# Mutating a nanobody against the toxin RelE

The target was the bacterial addiction module toxin RelE.

Target sequence: MKRMQTVAETPTFARQVEKLLDEESKQELIEFLAENPLAGDEIPETGGVRKLRFAVPGRGKRGGARVIYYYLDDEIPLYALLIYPKNAKTDLTSDEKKAVRKLVRQLKEERKARK

Starting nanobody, numbered sequentially rather than by an antibody scheme: EVQLLESGGGLVQAGDSLRLSCAASGRTSSIYAMGWFRQAPGKEREFVAAIIVSTDDTYYADSVKGRFTISRDNAKNTVYLQMNSLKPEDTAIYYCAADTGPDLLIFLDPEAYKYWGQGTQVTVSS

Computed backbone of the complex, before any changes:
């Protein structure tokens, strides 16, 4: 049995995912991230935040979701930050990147202080 | 409790400027962030701009960046939205919102804001 990464959800992600995915699909997403923390592409200028496309069963054609998450290593959880329908937006805005950079800096500082 | 009162809406022509105000009253020392949202007929309420009270860090939707400026008057518990180069697409009811929680992604989700004003109409004609 392979080791799975702990996944934590931000309050924003938790509200968004409840609107977009049923419980089975949410479980599939969480398990996928836990098993594959590096699968998403890094978003430039975010300090290591990644984007992943997740197919949503039963949605029309190309009805996927974009998942935004942060993974550093096994000393802190993988943080699921945002999820939104792919057709709603293509990329984070510059100010959304600014907000997630601030969160990432806090997480890195908290991890560093534990050493 | 926090109460929010917007003012400054109206009818203007494309290319004009308009300044919205949002005065906060009540337990204002607990406010973490204030922001502006807007809702056009038939659309969902969307983020416009936000400011973090303690740091004055500001955040904007891409559709308004460079045209709108959010600012705060420390002494009056008032937030302003200066709207320049207005377009017909900016026509909406503009809502002021405030939150007391330390969620750094607050400006991305209107459901995270606890307090809301009643809204002020902005109409931009061509």
């Amino acid at each position: 049995m392979k080791r799975m990464q702990t996944v934590a959800e931000t309050p924003t992600f938790a509200r968004q995912v409840e609107k977009l995915l049923d419980e089975e699909s949410k479980q599939e997403l969480i398990e996928f991230l836990a098993e594959n923390p590096l699968a998403g592409d890094e978003i430039p200028e975010t300090g290591g935040v990644r984007k992943l496309r997740f197919a949503v069963p039963g949605r029309g054609k190309r009805g996927g979701a974009r998942v935004i998450y942060y993974y550093l290593d096994d000393e802190i959880p993988l943080y699921a930050l945002l999820i939104y329908p792919k057709n709603a937006k293509t990329d984070l805005t510059s100010d959304e990147k600014k907000a997630v950079r601030k969160l990432v800096r806090q997480l890195k500082e908290e991890r560093k202080a534990r050493k | 409790e926090v109460q929010l009162l917007e003012s400054g809406g109206g009818l203007v022509q494309a290319g004009d400027s308009l300044r919205l105000s949002c005065a906060a009253s009540g337990r204002t020392s607990s406010i973490y962030a204030m922001g502006w949202f807007r809702q056009a007929p038939g659309k969902e309420r969307e983020f416009v701009a936000a400011i973090i009270v303690s740091t004055d860090d500001t955040y904007y939707a891409d559709s308004v960046k460079g045209r709108f400026t959010i600012s705060r008057d420390n002494a009056k518990n008032t937030v302003y939205l200066q709207m320049n180069s207005l377009k017909p697409e900016d026509t909406a009811i503009y809502y002021c919102a405030a939150d007391t929680g330390p969620d750094l992604l607050i400006f991305l989700d209107p459901e995270a804001y606890k307090y809301w004003g009643q809204g002020t109409q902005v109409t931009v004609s061509s």

All structures and binding changes described here were computed predictions, not laboratory measurements.

1. The predicted binding outlook for I106G was strongly positive. In the binder's CDR3 loop, I106 had made no steady contact with the target, whereas G106 formed a backbone hydrogen bond to target T12. Glycine is small and flexible, so it probably let the main chain approach the helix carrying T12. Elsewhere, binder E111 gained packing against target K19, and binder L104 left target K102. I106G was carried forward.

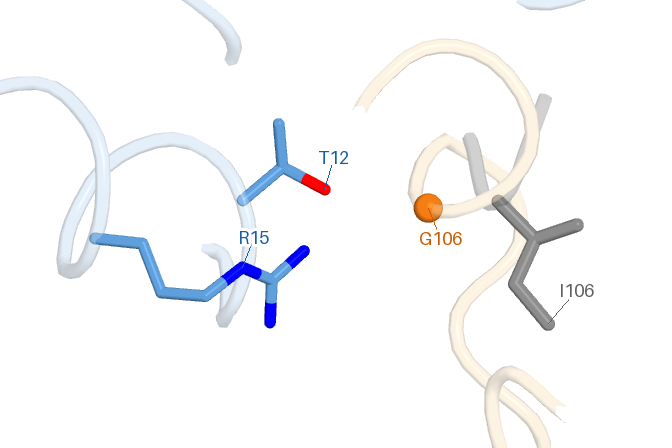
I106G near target T12 and R15, with the old side chain in gray, the new one in orange and target residues in blue. Here and below, any dashes link polar atoms that lie close in one sampled model; the text goes by what most predictions agree on, which may be fewer bonds.

2. Compared with the best design so far, Y59D+A112E ranked far lower for predicted binding. Y59, in CDR2, had lain against target D95, K98 and A99, while A112, in CDR3, had only grazed target R15. The variant could not be placed reliably on the target. Replacing an aromatic ring with a negative charge beside target D95 was a plausible cause, but the two mutations were not separated. Both were discarded.

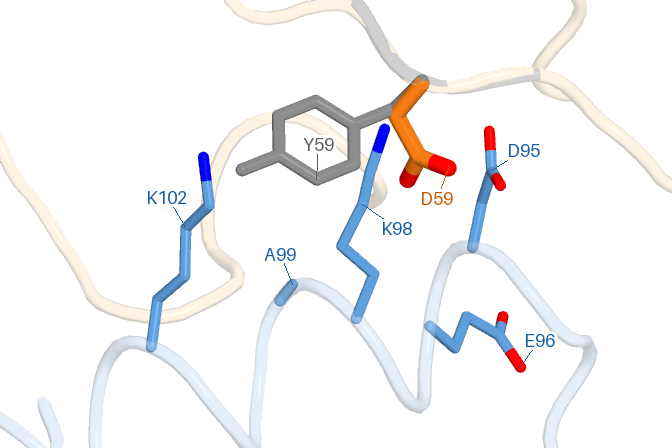
Y59D, with the variant laid onto the earlier design's pose, near target D95, K98 and A99.

3. The modelled consequence of L105S was greatly weakened binding. This CDR3 leucine had nestled among target T12, L81, L82, A99 and L103, a largely hydrophobic patch. With serine, no dependable binding arrangement emerged. A short, polar side chain presumably could not cover the surface that leucine had buried, and L105 was retained.

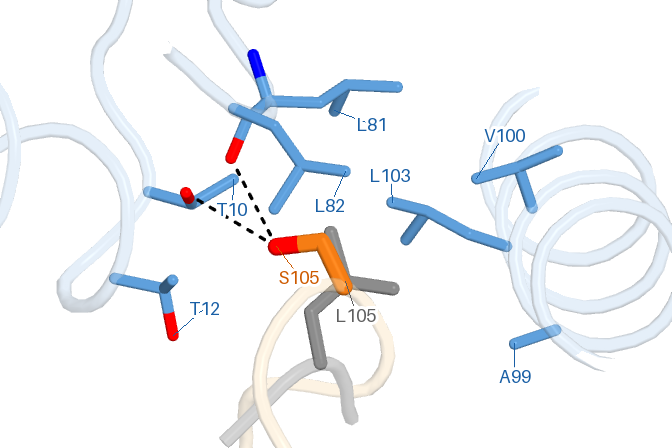
L105S among target T12, L81, L82, A99 and L103.

4. For T58Q, the predicted verdict was an equivalent binder. Threonine and glutamine at this CDR2 position made the same backbone hydrogen bond to target K98. A bond made through the main chain need not depend on the side chain, which probably explained the tolerance. The mutation was not kept.

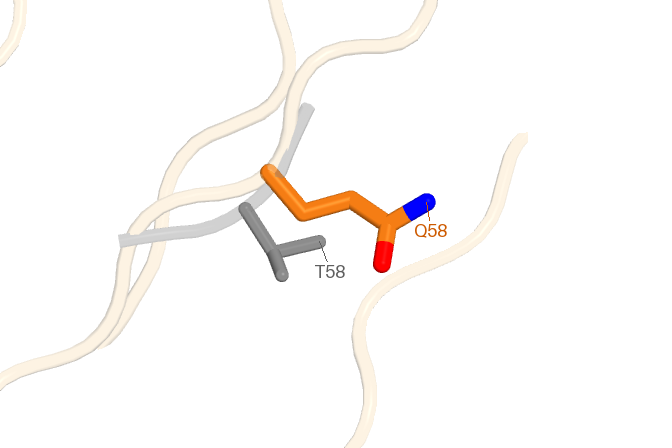
T58Q, with no target residue close enough to be drawn.

5. The computed outlook for Y59K+L105F+L108K was strongly negative. Binder Y59 had covered target D95, K98 and A99, binder L105 had occupied the hydrophobic patch, and binder L108, also in CDR3, had rested on target E96. No trustworthy complex was obtained for the variant, so its contacts could not be compared. Lysines near acidic target residues might have seemed attractive, but any such benefit was apparently outweighed by disturbed packing. The set was dropped.

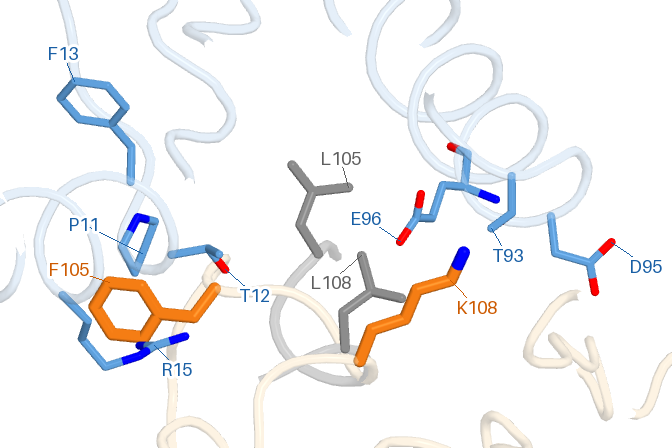
L105F and L108K, with the variant laid onto the earlier design's pose, near target T12, R15, D95 and E96.

6. Set against the best design so far, L108F ranked higher for predicted binding. Leucine had touched only target E96, while phenylalanine kept that contact and also reached target L82. Binder L105 gained a backbone hydrogen bond to target T12 as well. The larger ring may have extended the nonpolar contact and helped to seat the loop. L108F was carried forward.

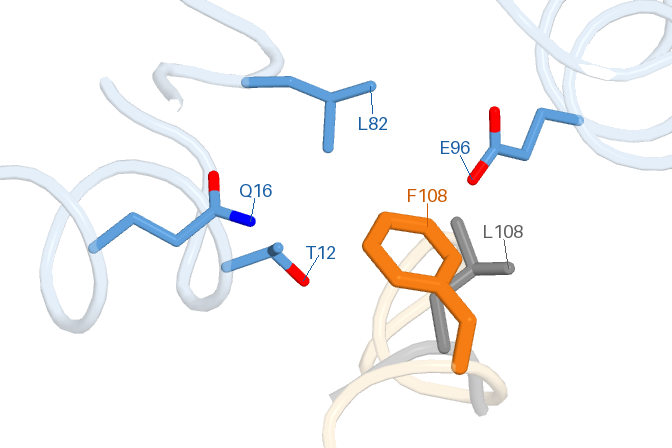
L108F near target T12, Q16, L82 and E96.

7. The expected consequence of D103G+L105F was much weaker binding. D103, in CDR3, had packed against target P11, hydrogen-bonded to T12 and formed a salt bridge with R15, and glycine kept none of this. Binder F105 still met target L82, A99 and V100, but lost L81, L103 and the backbone bond to T12. Binder F108 also slipped off target L82. Either the missing carboxylate or a poorly fitting ring could have been responsible, and neither mutation was kept.

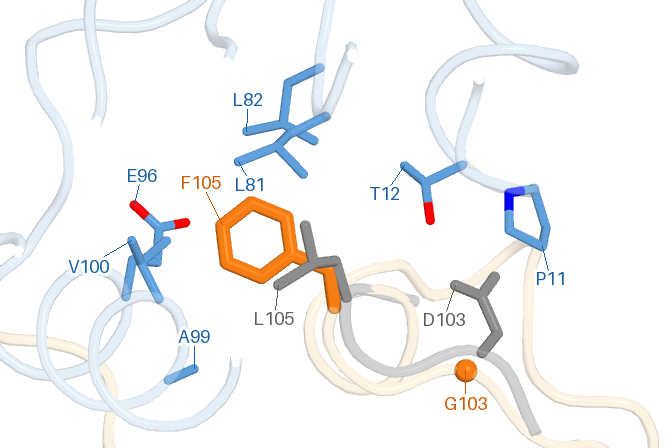
L105F and D103G near target P11, T12, L81, L82, A99 and V100.

8. L104V was judged a roughly equivalent binder in the prediction. Leucine at this CDR3 position had leaned on target L103, whereas the shorter valine merely brushed target A99. Losing that packing at no evident cost suggested that L104 contributed less than its neighbour L105. The best design so far was unchanged.

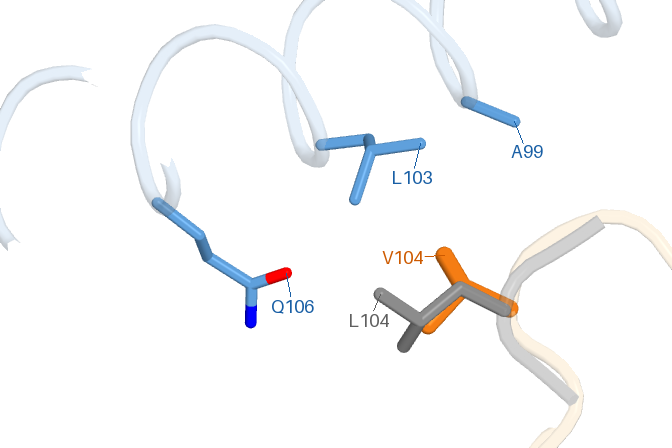
L104V near target A99, L103 and Q106.

9. For P110L, the modelled binding outlook was neutral. Neither proline nor leucine at this CDR3 position made a lasting contact with the target, although binder L104 picked up packing against target A99. Added hydrophobic surface probably offered little where it had no partner. P110 stayed.

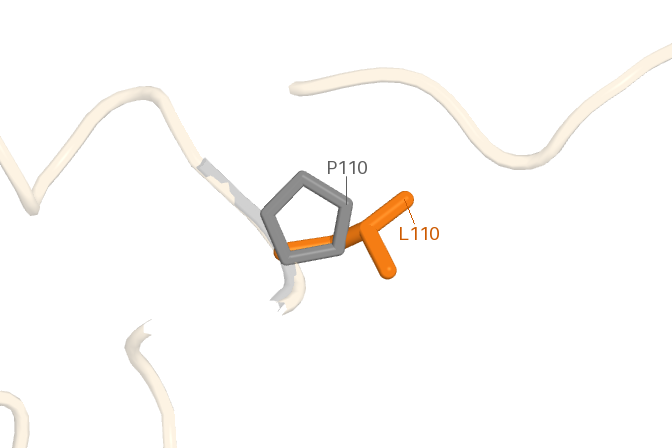
P110L, with no target residue near enough to be shown.

10. Benchmarked against the best design so far, T58P+F108A+E111L ranked about equally for predicted binding. Binder P58 preserved the backbone bond to target K98. In CDR3, A108 lost the ring's contacts with target L82 and E96, and L111 touched target K19 without the former salt bridge. Meanwhile binder D57 gained a salt bridge to target K98, and binder F107 reached target D95. Such gains may have offset the losses, so the ring at 108 appeared useful but not indispensable. The set was not adopted.

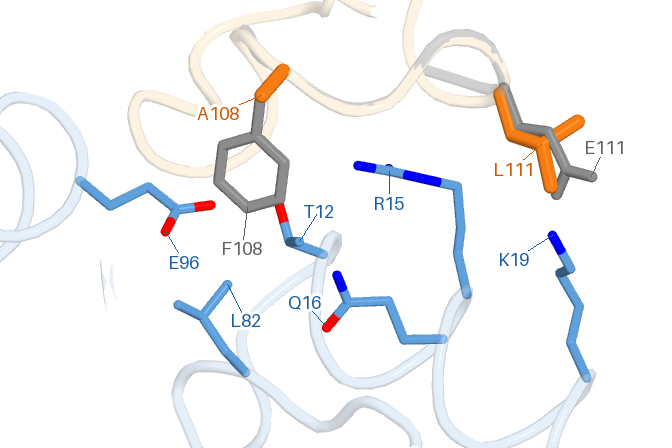
E111L and F108A near target R15, K19, L82 and E96.

11. The predicted result of D57E+L104A+G106D was weakened binding. In CDR2, E57 kept the salt bridge to target K102 and added packing on K98, while binder position 104 traded target L103 for A99. Binder D106 hydrogen-bonded to target T12 and paired with R15, but binder D103 lost its hold on target P11, T12 and R15. The new aspartate may have displaced the existing one by competing for its partners, although this variant did not isolate that effect. All three mutations were set aside.

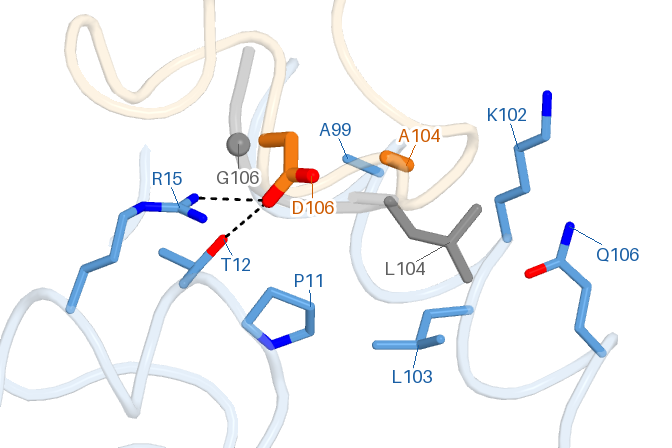
G106D and L104A near target P11, T12, R15, A99 and L103.

12. The computed verdict on D103E+F107E was an impaired binder. Binder E103 retained target P11 and R15 but lost the hydrogen bond to T12. F107, in CDR3, had lain against target E96 and A99, whereas E107 scarcely reached A99. Binder L105 also lost target L81 and L103. A new negative charge near target E96 might have shifted the loop, though the longer side chain at 103 could also have contributed. Neither mutation was retained.

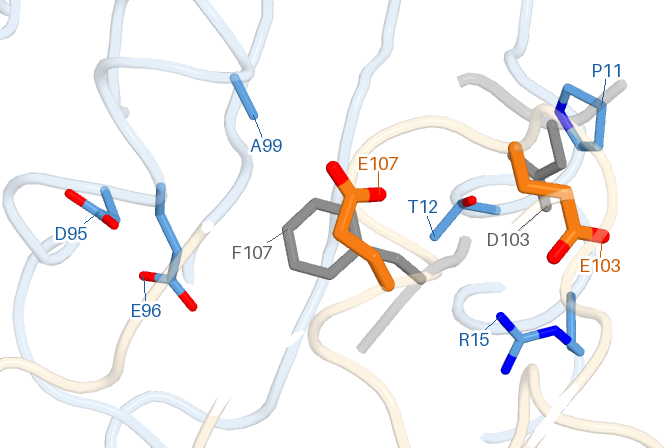
D103E and F107E near target P11, T12, R15, E96 and A99.

13. The binding outlook predicted for G101I+L104V was positive. G101, in CDR3, had lacked a steady contact, and isoleucine there packed against target P11. Binder V104 now met target A99, V100 and L103, where leucine had met only L103. Binder D103 gave up its salt bridge to target R15 and gained a hydrogen bond to the backbone of T12. Since L104V alone had been neutral in variant 8, the gain seemed to require I101, either by itself or together with the valine. Both were carried forward.

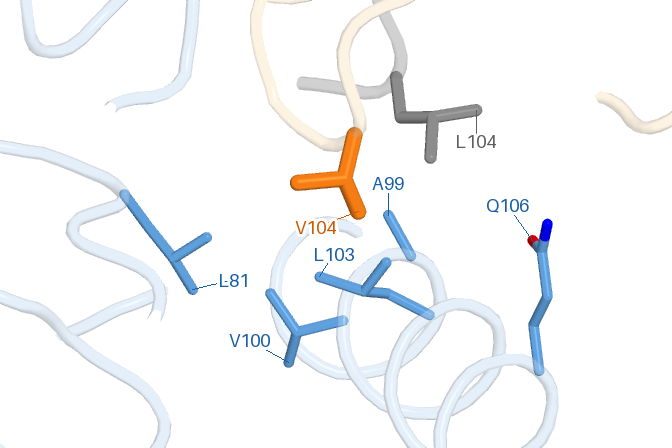
L104V near target L81, A99, V100 and L103.

14. Relative to the best design so far, T55D+F107V+E111D ranked higher for modelled binding. T55, in CDR2, had had no regular partner, but D55 formed a salt bridge with target K102, and binder D57 added one to target K98. Binder F107 had by now only skimmed target A99, and V107 made no steady contact. Binder D111 kept the salt bridge to target K19 but no longer packed on R15. Better charge pairing with the target's lysines was a reasonable explanation, though no mutation was tested alone. All three were carried forward.

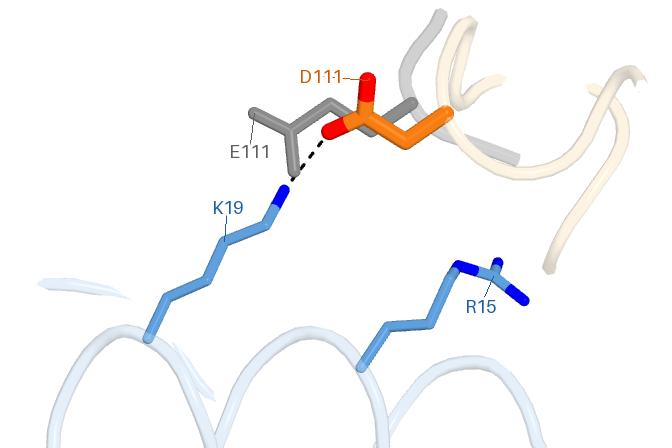
E111D beside target R15 and K19.

15. Y59N+D109Y+D111E was predicted to weaken binding. Binder N59 kept target D95 but lost K98 and A99. In CDR3, Y109 exchanged the salt bridge with target R15 for packing on L82 and a hydrogen bond to E96. Binder E111 engaged target Q16 in place of K19. The new contacts apparently did not repay the lost aromatic packing and charge pairs, but the cost could not be assigned to any one mutation. The variant was discarded.

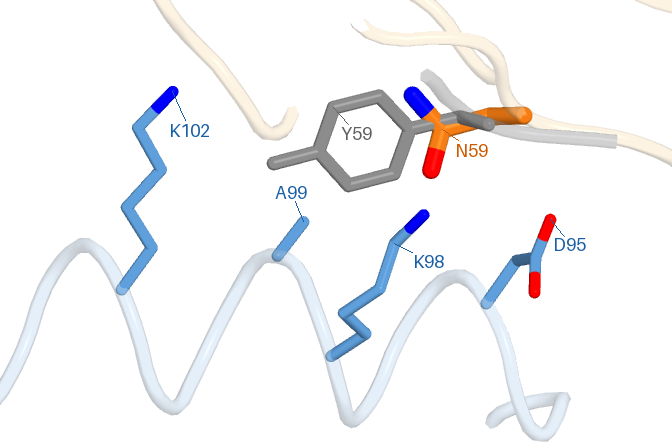
Y59N near target D95, K98, A99 and K102.

16. For L105F+D109T, the modelled verdict was a severely impaired binder. Binder F105 kept target L82 and V100 and touched E96, but lost T12, L81, A99 and L103. Binder T109 made only glancing contact with target R15 and Q16, and binder D111 took over the salt bridge to R15. Every variant containing L105F had fared far worse, which suggested that the patch suited a branched side chain better than a flat ring, although other mutations had always accompanied it. L105 and D109 remained.

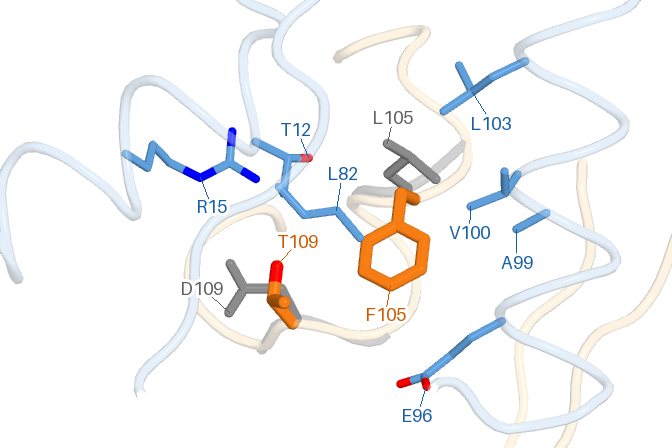
L105F and D109T near target T12, R15, L82, E96, V100 and L103.

17. The expected binding outlook for D57E was neutral. Binder D57 had formed salt bridges with target K98 and K102, while E57 kept the bridge to K102 and packed against K98. Binder V104 lost its contact with target L103. Either acid seemed adequate beside these lysines, hinting that the other mutations had caused the decline in variant 11. D57 was left in place.

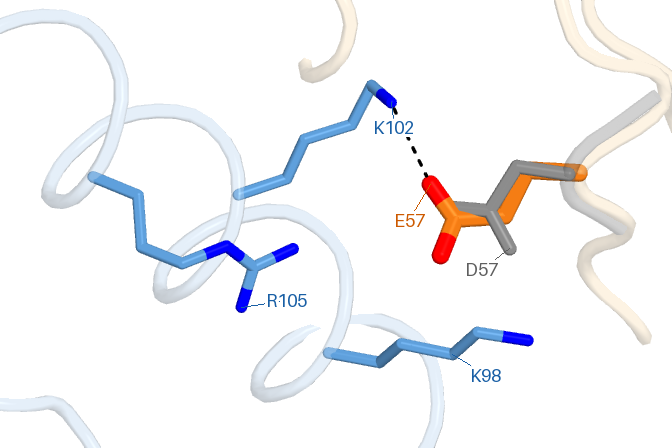
D57E near target K98, K102 and R105.

18. Compared with the best design so far, D103E ranked about the same for predicted binding. Glutamate reproduced aspartate's packing on target P11 and its hydrogen bonds to the side chain and backbone of T12, and it also touched target T10. This tolerance pointed toward F107E as the liability in variant 12, although the surrounding loop had changed since then. D103E was not adopted.

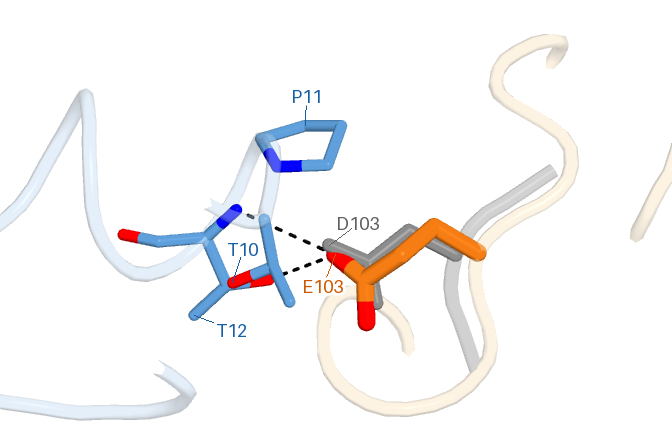
D103E beside target T10, P11 and T12.

The best design overall was variant 14, which carried T55D+G101I+L104V+I106G+F107V+L108F+E111D. It ranked far above the starting nanobody for predicted binding, and its interface was modelled with confidence.

Final sequence: EVQLLESGGGLVQAGDSLRLSCAASGRTSSIYAMGWFRQAPGKEREFVAAIIVSDDDTYYADSVKGRFTISRDNAKNTVYLQMNSLKPEDTAIYYCAADTIPDVLGVFDPDAYKYWGQGTQVTVSS

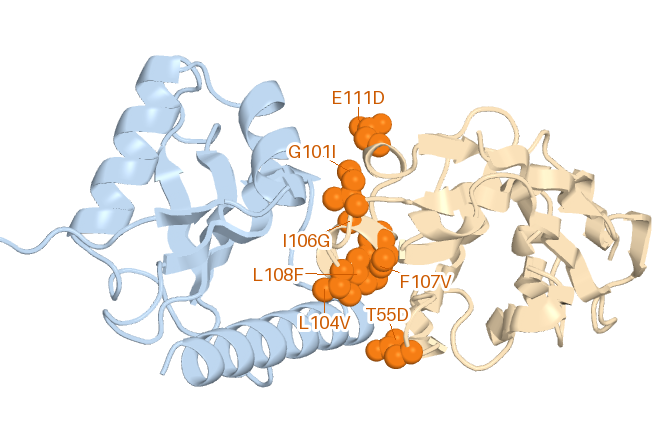
The whole final complex, with the target in pale blue, the binder in pale orange and the side chains that differ from the start as orange spheres.

The predictions favored a binder whose CDR3 placed leucine at 105 against target L81, L82, A99, V100 and L103. Around it, they favored nonpolar side chains: phenylalanine at 108, and isoleucine at 101 together with valine at 104. Target T12 was best served by glycine at binder position 106 and an acid of either length at 103.

Beyond that patch, the favored binder matched the target's positive charges with acids, setting binder 55 and 57 against target K98 and K102, binder 109 against target R15, and binder 111 against target K19. It also kept its aromatic Y59 on the helix bearing target D95, K98 and A99. Support for these choices came mostly from combined mutations. The binder's framework residues Y60, D62 and K65 contacted target T93 to D95 but were never varied, while binder positions 58 and 110 tolerated the changes tried.

The clearest thing to avoid was a small, polar side chain at binder position 105. In combination with other mutations, the predictions also disfavored phenylalanine at 105, replacement of Y59, removal of the acid at 103 or 109, and a new acid at 106 or 107. Negative charge appeared to suit this target where it met a basic side chain without displacing an existing contact.